Biochemist: What are the two sequences?

The target, the toxin YoeB: MQPKFSDHAWEDYLYWHETDRKQVKRINALIEDIRRHPFEGIGKPEPLKHQLSGFWSRRIDDRHRLVYAVDGDDILIAQCRDHY

The starting nanobody: QVQLQESGGGLVQPGSSLRLSCAASGFTFSEYDMHWVRQAPGKGPEWVSIILSDGLITNYATSVKGRFSISRDNPSKTLYLQMNSLRPEDSAVYYCARDKSHRLGIGGEEDFDYRGQGTQVTVSS

In silico complex, binder last:
């Protein structure tokens, strides 16, 4: 499975590179875990609802979530900063 | 000056398809997430669909999921809504709307800063 970053997610990822490299390592670990088991594992995977129905989250920390969906052989990363 | 102009509406029978277009000007289209919103007579606005600025991620209201498909062509600054298997309850004025480039949110009203004049879709026997 290949991660695909939206423009929002890429901006978030670059933000973390500039401000907190530990968050980059955490995000990378979450993405790698999603590749192995998309809907279970580290970060308390949860399905999202309402206008985010069909997406999942994993916890980066108490404030921040990795928001993603699985589309065929791709992991669509919608956002990796702030809380939905 | 931001302008959004919808077109492609019409009077059709149930089961028909229509493709709506939204021509954008006055802003960098490729930097904004875009929405379709509809409003039937006597009802409040109903969110229909979103497409992110790069076209990678889309989502739909449950009432239209599987029948409608949102797309965009950033070079031509055009947003589309392909509507298949139309039903009488899809009758409404359809608007394209520009997102404020905000974070994905859980609820509430969508934060639109501009919308067009709308195009009428009427589905009737």
């Amino acid at each position: 499975m290949q991660p695909k970053f939206s423009d929002h997610a890429w901006e978030d990822y670059l933000y973390w590179h500039e401000t907190d490299r530990k968050q980059v390592k955490r995000i990378n670990a979450l993405i790698e875990d999603i590749r192995r088991h998309p809907f279970e594992g580290i970060g308390k995977p949860e399905p999202l609802k309402h206008q985010l129905s069909g997406f999942w989250s994993r916890r980066i920390d108490d404030r921040h979530r990795l928001v993603y969906a699985v589309d065929g052989d791709d992991i669509l990363i919608a956002q990796c900063r702030d809380h939905y | 000056q931001v302008q959004l102009q919808e077109s492609g509406g019409g009077l059709v029978q149930p089961g028909s398809s229509l493709r709506l277009s939204c021509a954008a000007s006055g802003f960098t289209f490729s930097e904004y997430d875009m929405h379709w919103v509809r409003q039937a007579p006597g009802k409040g606005p109903e969110w229909v669909s979103i497409i992110l600025s790069d076209g990678l991620i889309t989502n739909y209201a449950t009432s239209v999921k599987g029948r409608f498909s949102i797309s965009r062509d950033n070079p031509s600054k055009t947003l589309y809504l392909q509507m298949n298997s139309l039903r009488p309850e899809d009758s409404a004025v359809y608007y394209c709307a520009r997102d404020k480039s905000h974070r994905l949110g859980i609820g509430g009203e969508e934060d639109f800063d501009y919308r067009g004049q709308g195009t009428q879709v009427t589905v009737s026997s």

And how do they meet?

Structural biologist: Every structure and binding effect here is computed by prediction, not measured. Numbering is sequential along each chain, not an antibody scheme. The binder's CDR2 lays L56 and I57 against target strand residues, including K4, L76 and A78. In CDR3, R103 forms salt bridges with target D12 and D82, while L104 rests on target L52.

Biochemist: What's the predicted outcome of T58→I with I106→Y?

Structural biologist: No meaningful shift. Binder Y106 reaches target H83, while position 58 gives up a marginal touch on target F55. The start remains our reference, the best design so far.

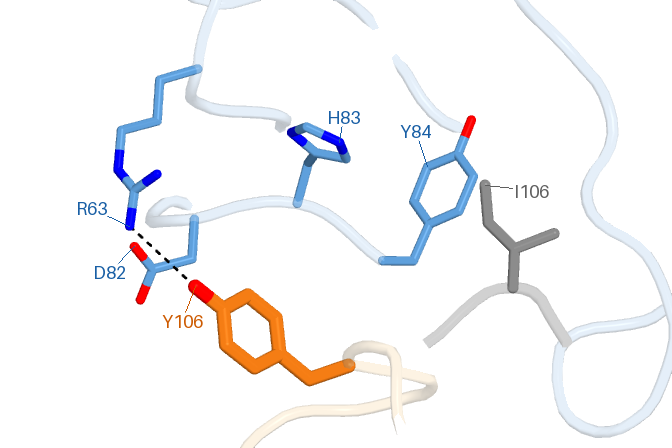
I106→Y near target R63, D82, H83 and Y84, with the old side chain gray, the new one orange and target residues blue. Dashes in these pictures mark polar contacts in a single prediction; only those that persist from model to model count as bonds in the text.

Biochemist: Is binding lost with G105→Y and E110→I?

Structural biologist: No, it's predicted to improve. Y105 lies against target Y84, I110 meets target Q51, and binder I106 gains target R65. Added nonpolar contact plausibly helps, though neither mutation is isolated. Both carry forward in the new reference.

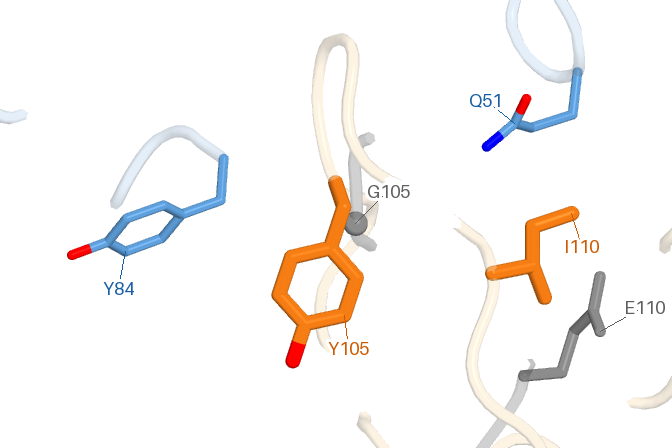
G105→Y and E110→I with target Q51 and Y84.

Biochemist: How would you categorise L56→W, N59→L and L104→Q together?

Structural biologist: Strongly affinity-reducing in the prediction, with no reliable placement of the binder. Leucine cannot reproduce N59's side-chain hydrogen bonds to the target backbone at Q51 and S53. Two leucines that cover target K4, S6 and L52 also change, so blame is uncertain.

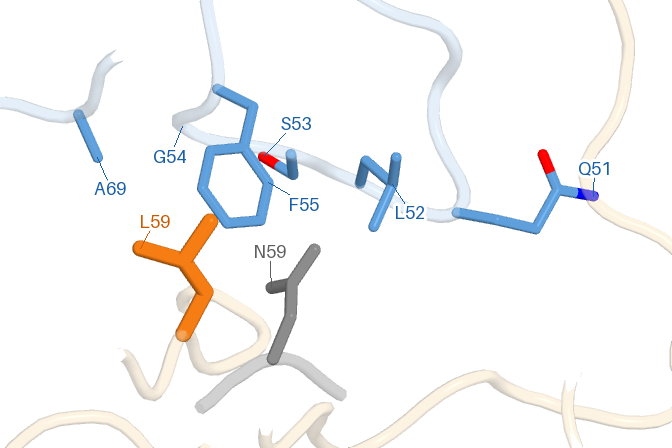
N59→L with target Q51, L52, S53 and F55.

Biochemist: How would binding shift with D33→R and L56→N?

Structural biologist: It's expected to weaken greatly. In the reference, D33 hydrogen-bonds to target H8 and L56 covers target K4 and S6. A polar residue at 56 may sacrifice that packing, but the new complex is too uncertain to read.

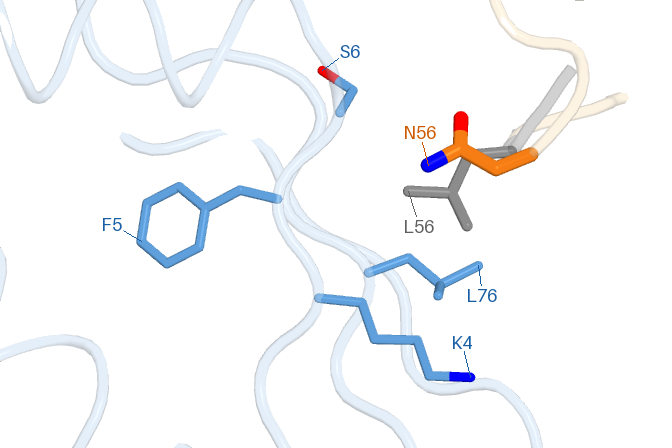
L56→N overlaid on the reference pose, near target K4, F5, S6 and L76.

Biochemist: Does the design with D54→G and Y105→F bind more tightly or more loosely?

Structural biologist: Far more loosely, as modelled, and without a dependable pose. Glycine removes the side chain that meets target D7 and makes the loop more flexible. Phenylalanine retains the ring that meets target Y84, so I tentatively suspect position 54.

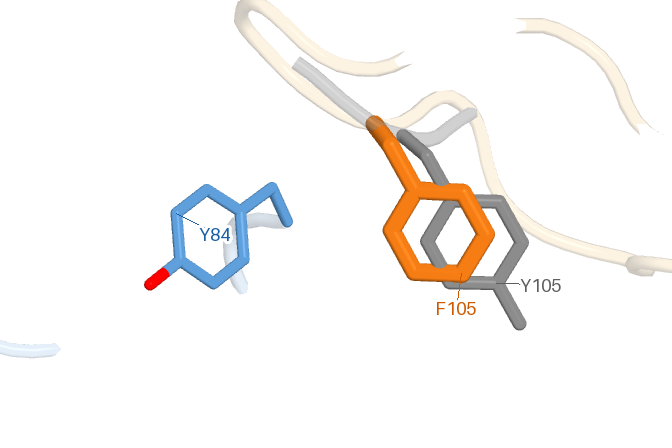
Y105→F beside target Y84.

Biochemist: What's the outcome of H102→P with Y105→D?

Structural biologist: No meaningful predicted shift. D105 only grazes target Y84, position 102 stays marginal at target H8, and binder D33 loses its bond to that histidine. The ring at 105 seems dispensable here, although the reference keeps it.

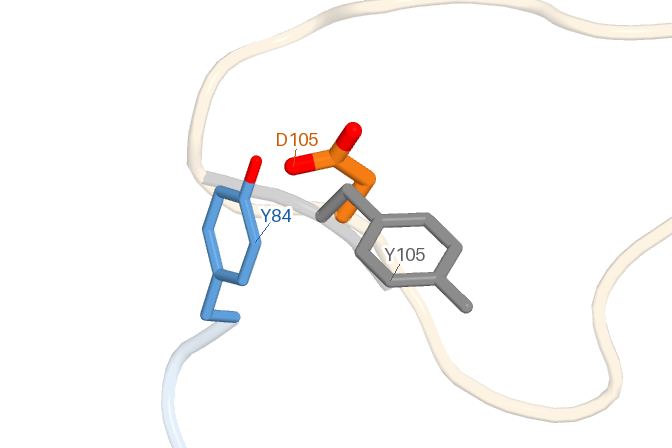
Y105→D beside target Y84.

Biochemist: Is binding lost with D33→K and I106→L?

Structural biologist: No, it's predicted to hold, and the reference stands. Hydrogen bonds to target H8 and Y84 disappear, but leucine covers target L48, R65, V67 and H83 just as isoleucine does. Either aliphatic side chain appears to suit that patch.

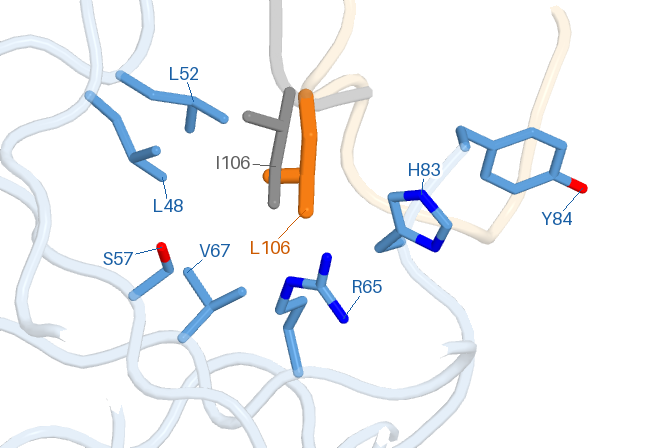
I106→L among target L48, R65, V67, H83 and Y84.

Biochemist: Categorise L52→Y with S53→N.

Structural biologist: Affinity-enhancing, by prediction. Both original residues make only glancing contact. Now Y52 sits against target S6, H8 and A78 and hydrogen-bonds to the A78 backbone, while N53's longer side chain bonds to target D7. Either could contribute, and both enter the reference.

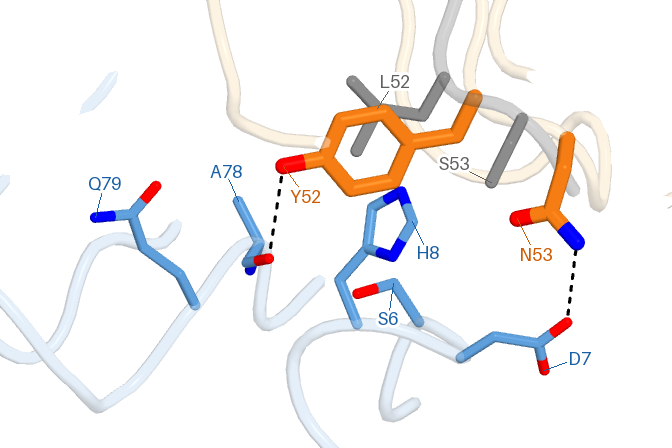
L52→Y and S53→N with target S6, D7, H8 and A78.

Biochemist: How would binding shift with N53→S and H102→K?

Structural biologist: It's predicted to weaken sharply. Serine loses the hydrogen bond to target D7, and position 102 trades packing against target H8 for a backbone hydrogen bond. Binder L56 and L104 also slip off target L76 and F55, respectively, so the cost may be distributed.

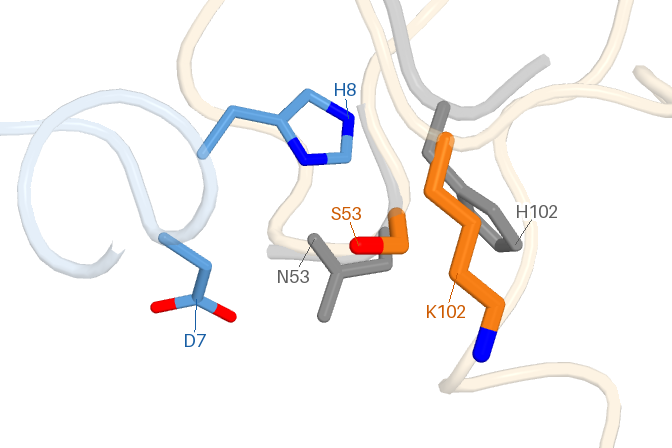
N53→S and H102→K with target D7 and H8.

Biochemist: Tighter or looser with Y52→S and T58→L?

Structural biologist: Much looser, in the prediction. Serine gives up all the tyrosine's contacts with target S6, H8 and A78, while position 58 still just brushes target F55. Lost bulk at binder position 52 is the likelier cause.

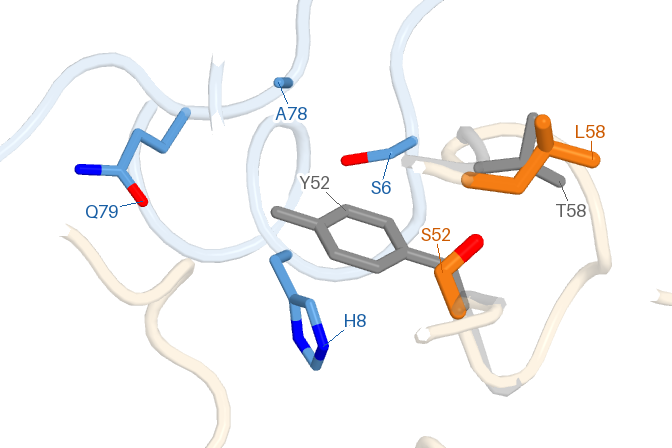
Y52→S and T58→L with target S6, H8, A78 and Q79.

Biochemist: What comes of N53→S with D99→P?

Structural biologist: A large predicted reduction. Position 53 again lets go of target D7, and binder Y52 loses its bond to target A78. Neither residue at 99 makes lasting contact. Two poor designs now share N53→S, which suggests that asparagine matters.

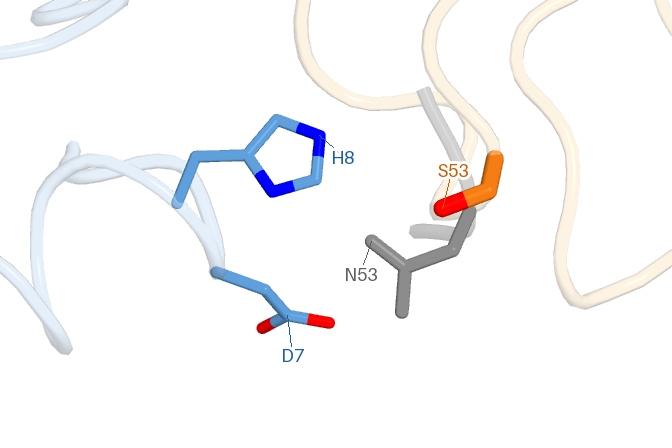
N53→S near target D7 and H8.

Biochemist: Is binding lost with Y52→F and L56→R?

Structural biologist: Yes, predicted binding declines. F52 keeps the ring contacts but lacks the hydroxyl to bond with target A78. R56 exchanges packing against target K4, S6 and L76 for a salt bridge to target D7, apparently without covering the losses.

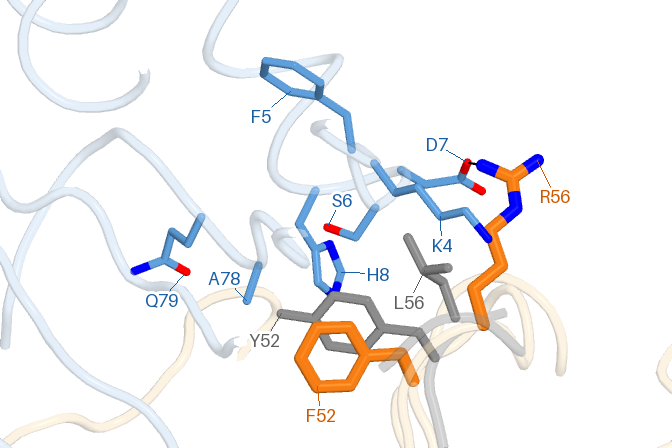
Y52→F and L56→R with target K4, S6, D7, H8 and A78.

Biochemist: Categorise Y52→L, D99→P and H102→K together.

Structural biologist: Strongly affinity-enhancing, as computed, and all three join the reference. Binder L52 retains contact with target A78, K102 makes a backbone hydrogen bond to target H8, and N53 leaves target D7 to lie against H8. P99 has no stable target contact but might shape CDR3. P99 and K102 each fare badly alongside N53→S, so context seems important. The contacts alone don't explain so large a gain.

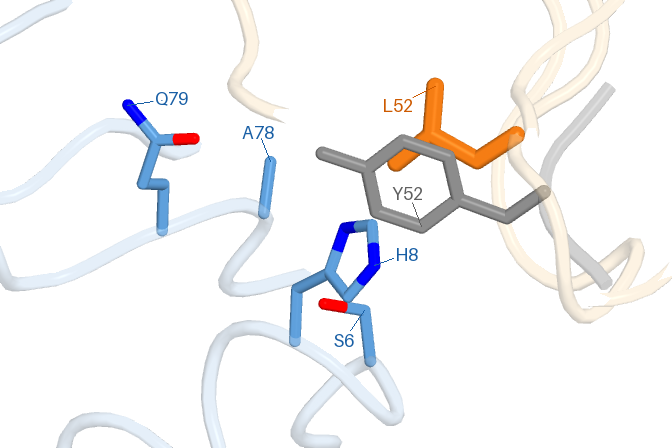
Y52→L with target S6, H8, A78 and Q79.

Biochemist: How would binding shift with R103→N, L104→W and E109→S?

Structural biologist: It's expected to fall steeply. The salt bridges to target D12 and D82 vanish, position 109 releases target H50, and W104 meets target A78 instead of target L52 and Q79. Removing a positive charge between two acids is a plausible cost, though not isolated.

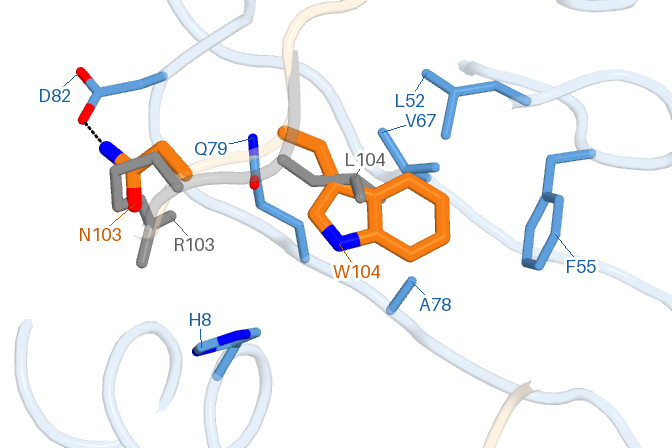
L104→W and R103→N with target L52, A78, Q79 and D82.

Biochemist: Tighter or looser with R103→I, L104→F and E109→Q?

Structural biologist: Far looser, by prediction. F104 keeps the backbone bond to target Q79 and spreads across target L52, F55 and A78. Yet the salt bridges and the contact with target H50 are gone again, and broader hydrophobic packing doesn't appear to replace them.

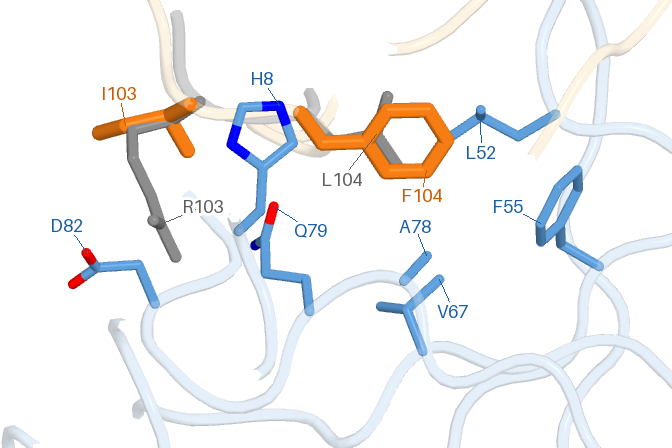
L104→F and R103→I with target L52, F55, A78, Q79 and D82.

Biochemist: What's the outcome of L104→S with G108→Q?

Structural biologist: A large predicted reduction, and the binder shifts position. S104 loses the packing against target L52 and the backbone bond to target Q79, while Q108 only skims the surface. With R103 still present, this suggests that L104 helps seat the loop.

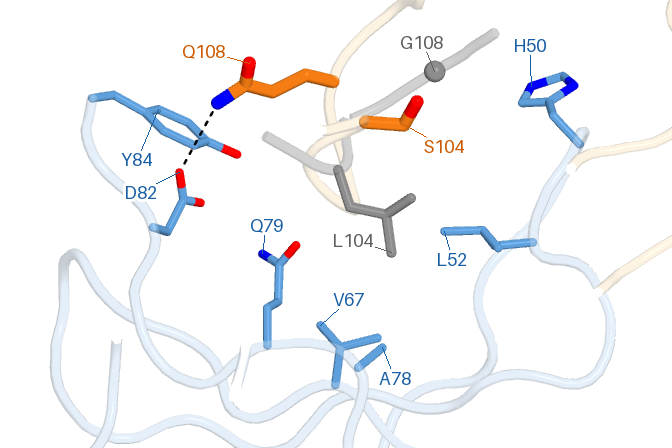
L104→S and G108→Q with target H50, L52, Q79 and Y84.

Biochemist: Is binding lost with E109→R and I110→V?

Structural biologist: No, it's preserved in the prediction, and the reference is unchanged. R109 still lies against target H50 despite the charge reversal, while the smaller V110 hardly reaches target Q51. Both positions look tolerant.

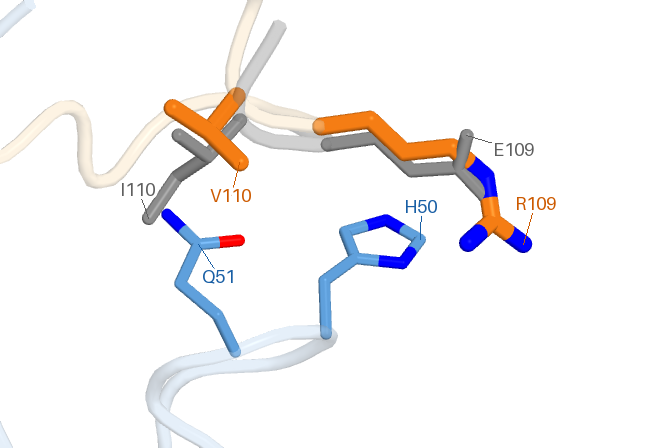
E109→R and I110→V with target H50 and Q51.

Biochemist: Categorise N53→H with G108→Y.

Structural biologist: Strongly affinity-reducing, as modelled. H53 stays against target H8 and adds a bond to its backbone, and Y108 reaches target Y84, so the contacts don't explain the drop. Both designs replacing G108 fare badly, perhaps because the loop needs glycine's flexibility.

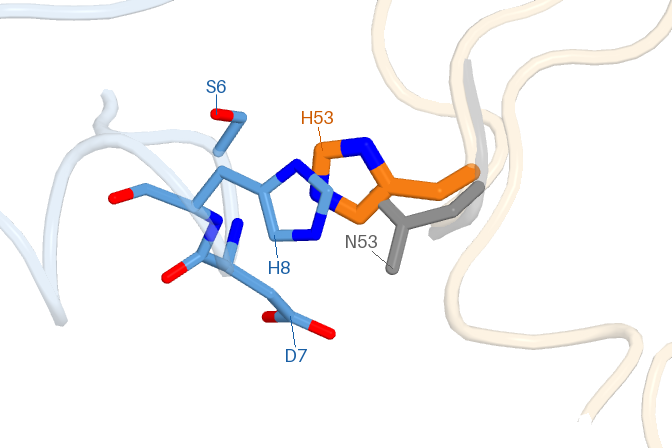
N53→H with target S6, D7 and H8.

Biochemist: How would binding shift with D54→S and G107→L?

Structural biologist: It's predicted to weaken. S54 relieves the like-charge pairing with target D7 but loses the bond to its backbone, and binder positions 54 and 56 both lose target S6. Those losses may outweigh the relief and L107's new packing against target Y84.

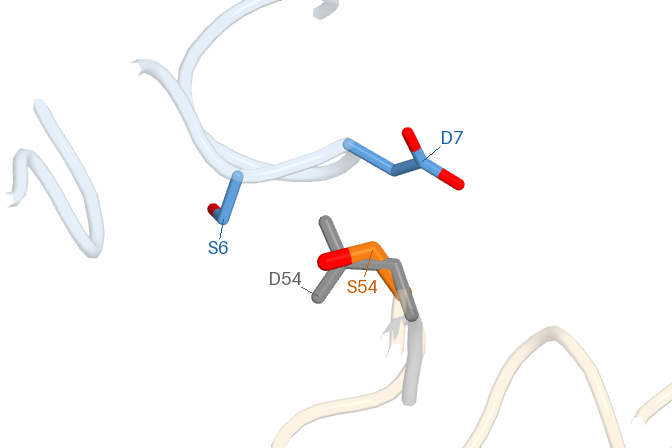
D54→S with target S6 and D7.

Biochemist: Which design comes out best overall?

Structural biologist: The one carrying S53→N, D99→P, H102→K, G105→Y and E110→I, with position 52 back at leucine. It is predicted to bind far better than the start, through a confidently modelled interface.

Its sequence: QVQLQESGGGLVQPGSSLRLSCAASGFTFSEYDMHWVRQAPGKGPEWVSIILNDGLITNYATSVKGRFSISRDNPSKTLYLQMNSLRPEDSAVYYCARPKSKRLYIGGEIDFDYRGQGTQVTVSS

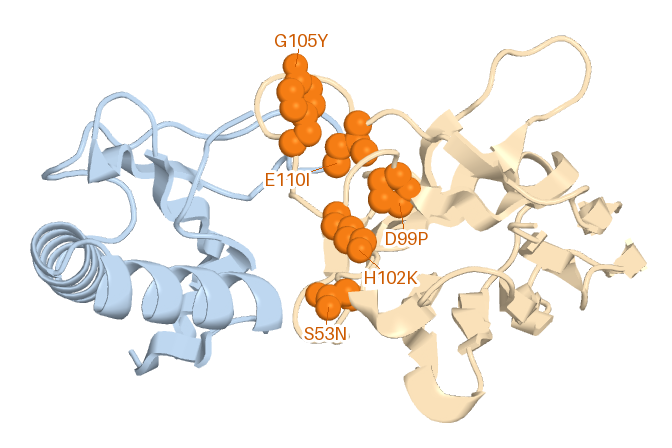
The whole final complex, with the target pale blue, the binder pale orange and side chains differing from the start as orange spheres.

Biochemist: So what does this target want from a binder?

Structural biologist: The mutations come in groups, so individual preferences are inferences. In CDR3, the predictions favor a positive R103 between target D12 and D82, leucine at 104 against target L52, and an aliphatic residue at 106 over target L48, R65 and V67. P99 and K102 are favored together with binder L52 and N53.

In CDR2, they favor hydrophobic bulk at 52, 56 and 57 over the target's strands, asparagine at 53 beside target H8, and D54 and N59 for hydrogen bonds to the target backbone. Binder positions 33, 105, 109 and 110 allow some latitude.

They disfavor designs that put serine at binder 52 or 53, make 56 or 104 polar, or replace D54, R103 or G108, even when new contacts appear in exchange.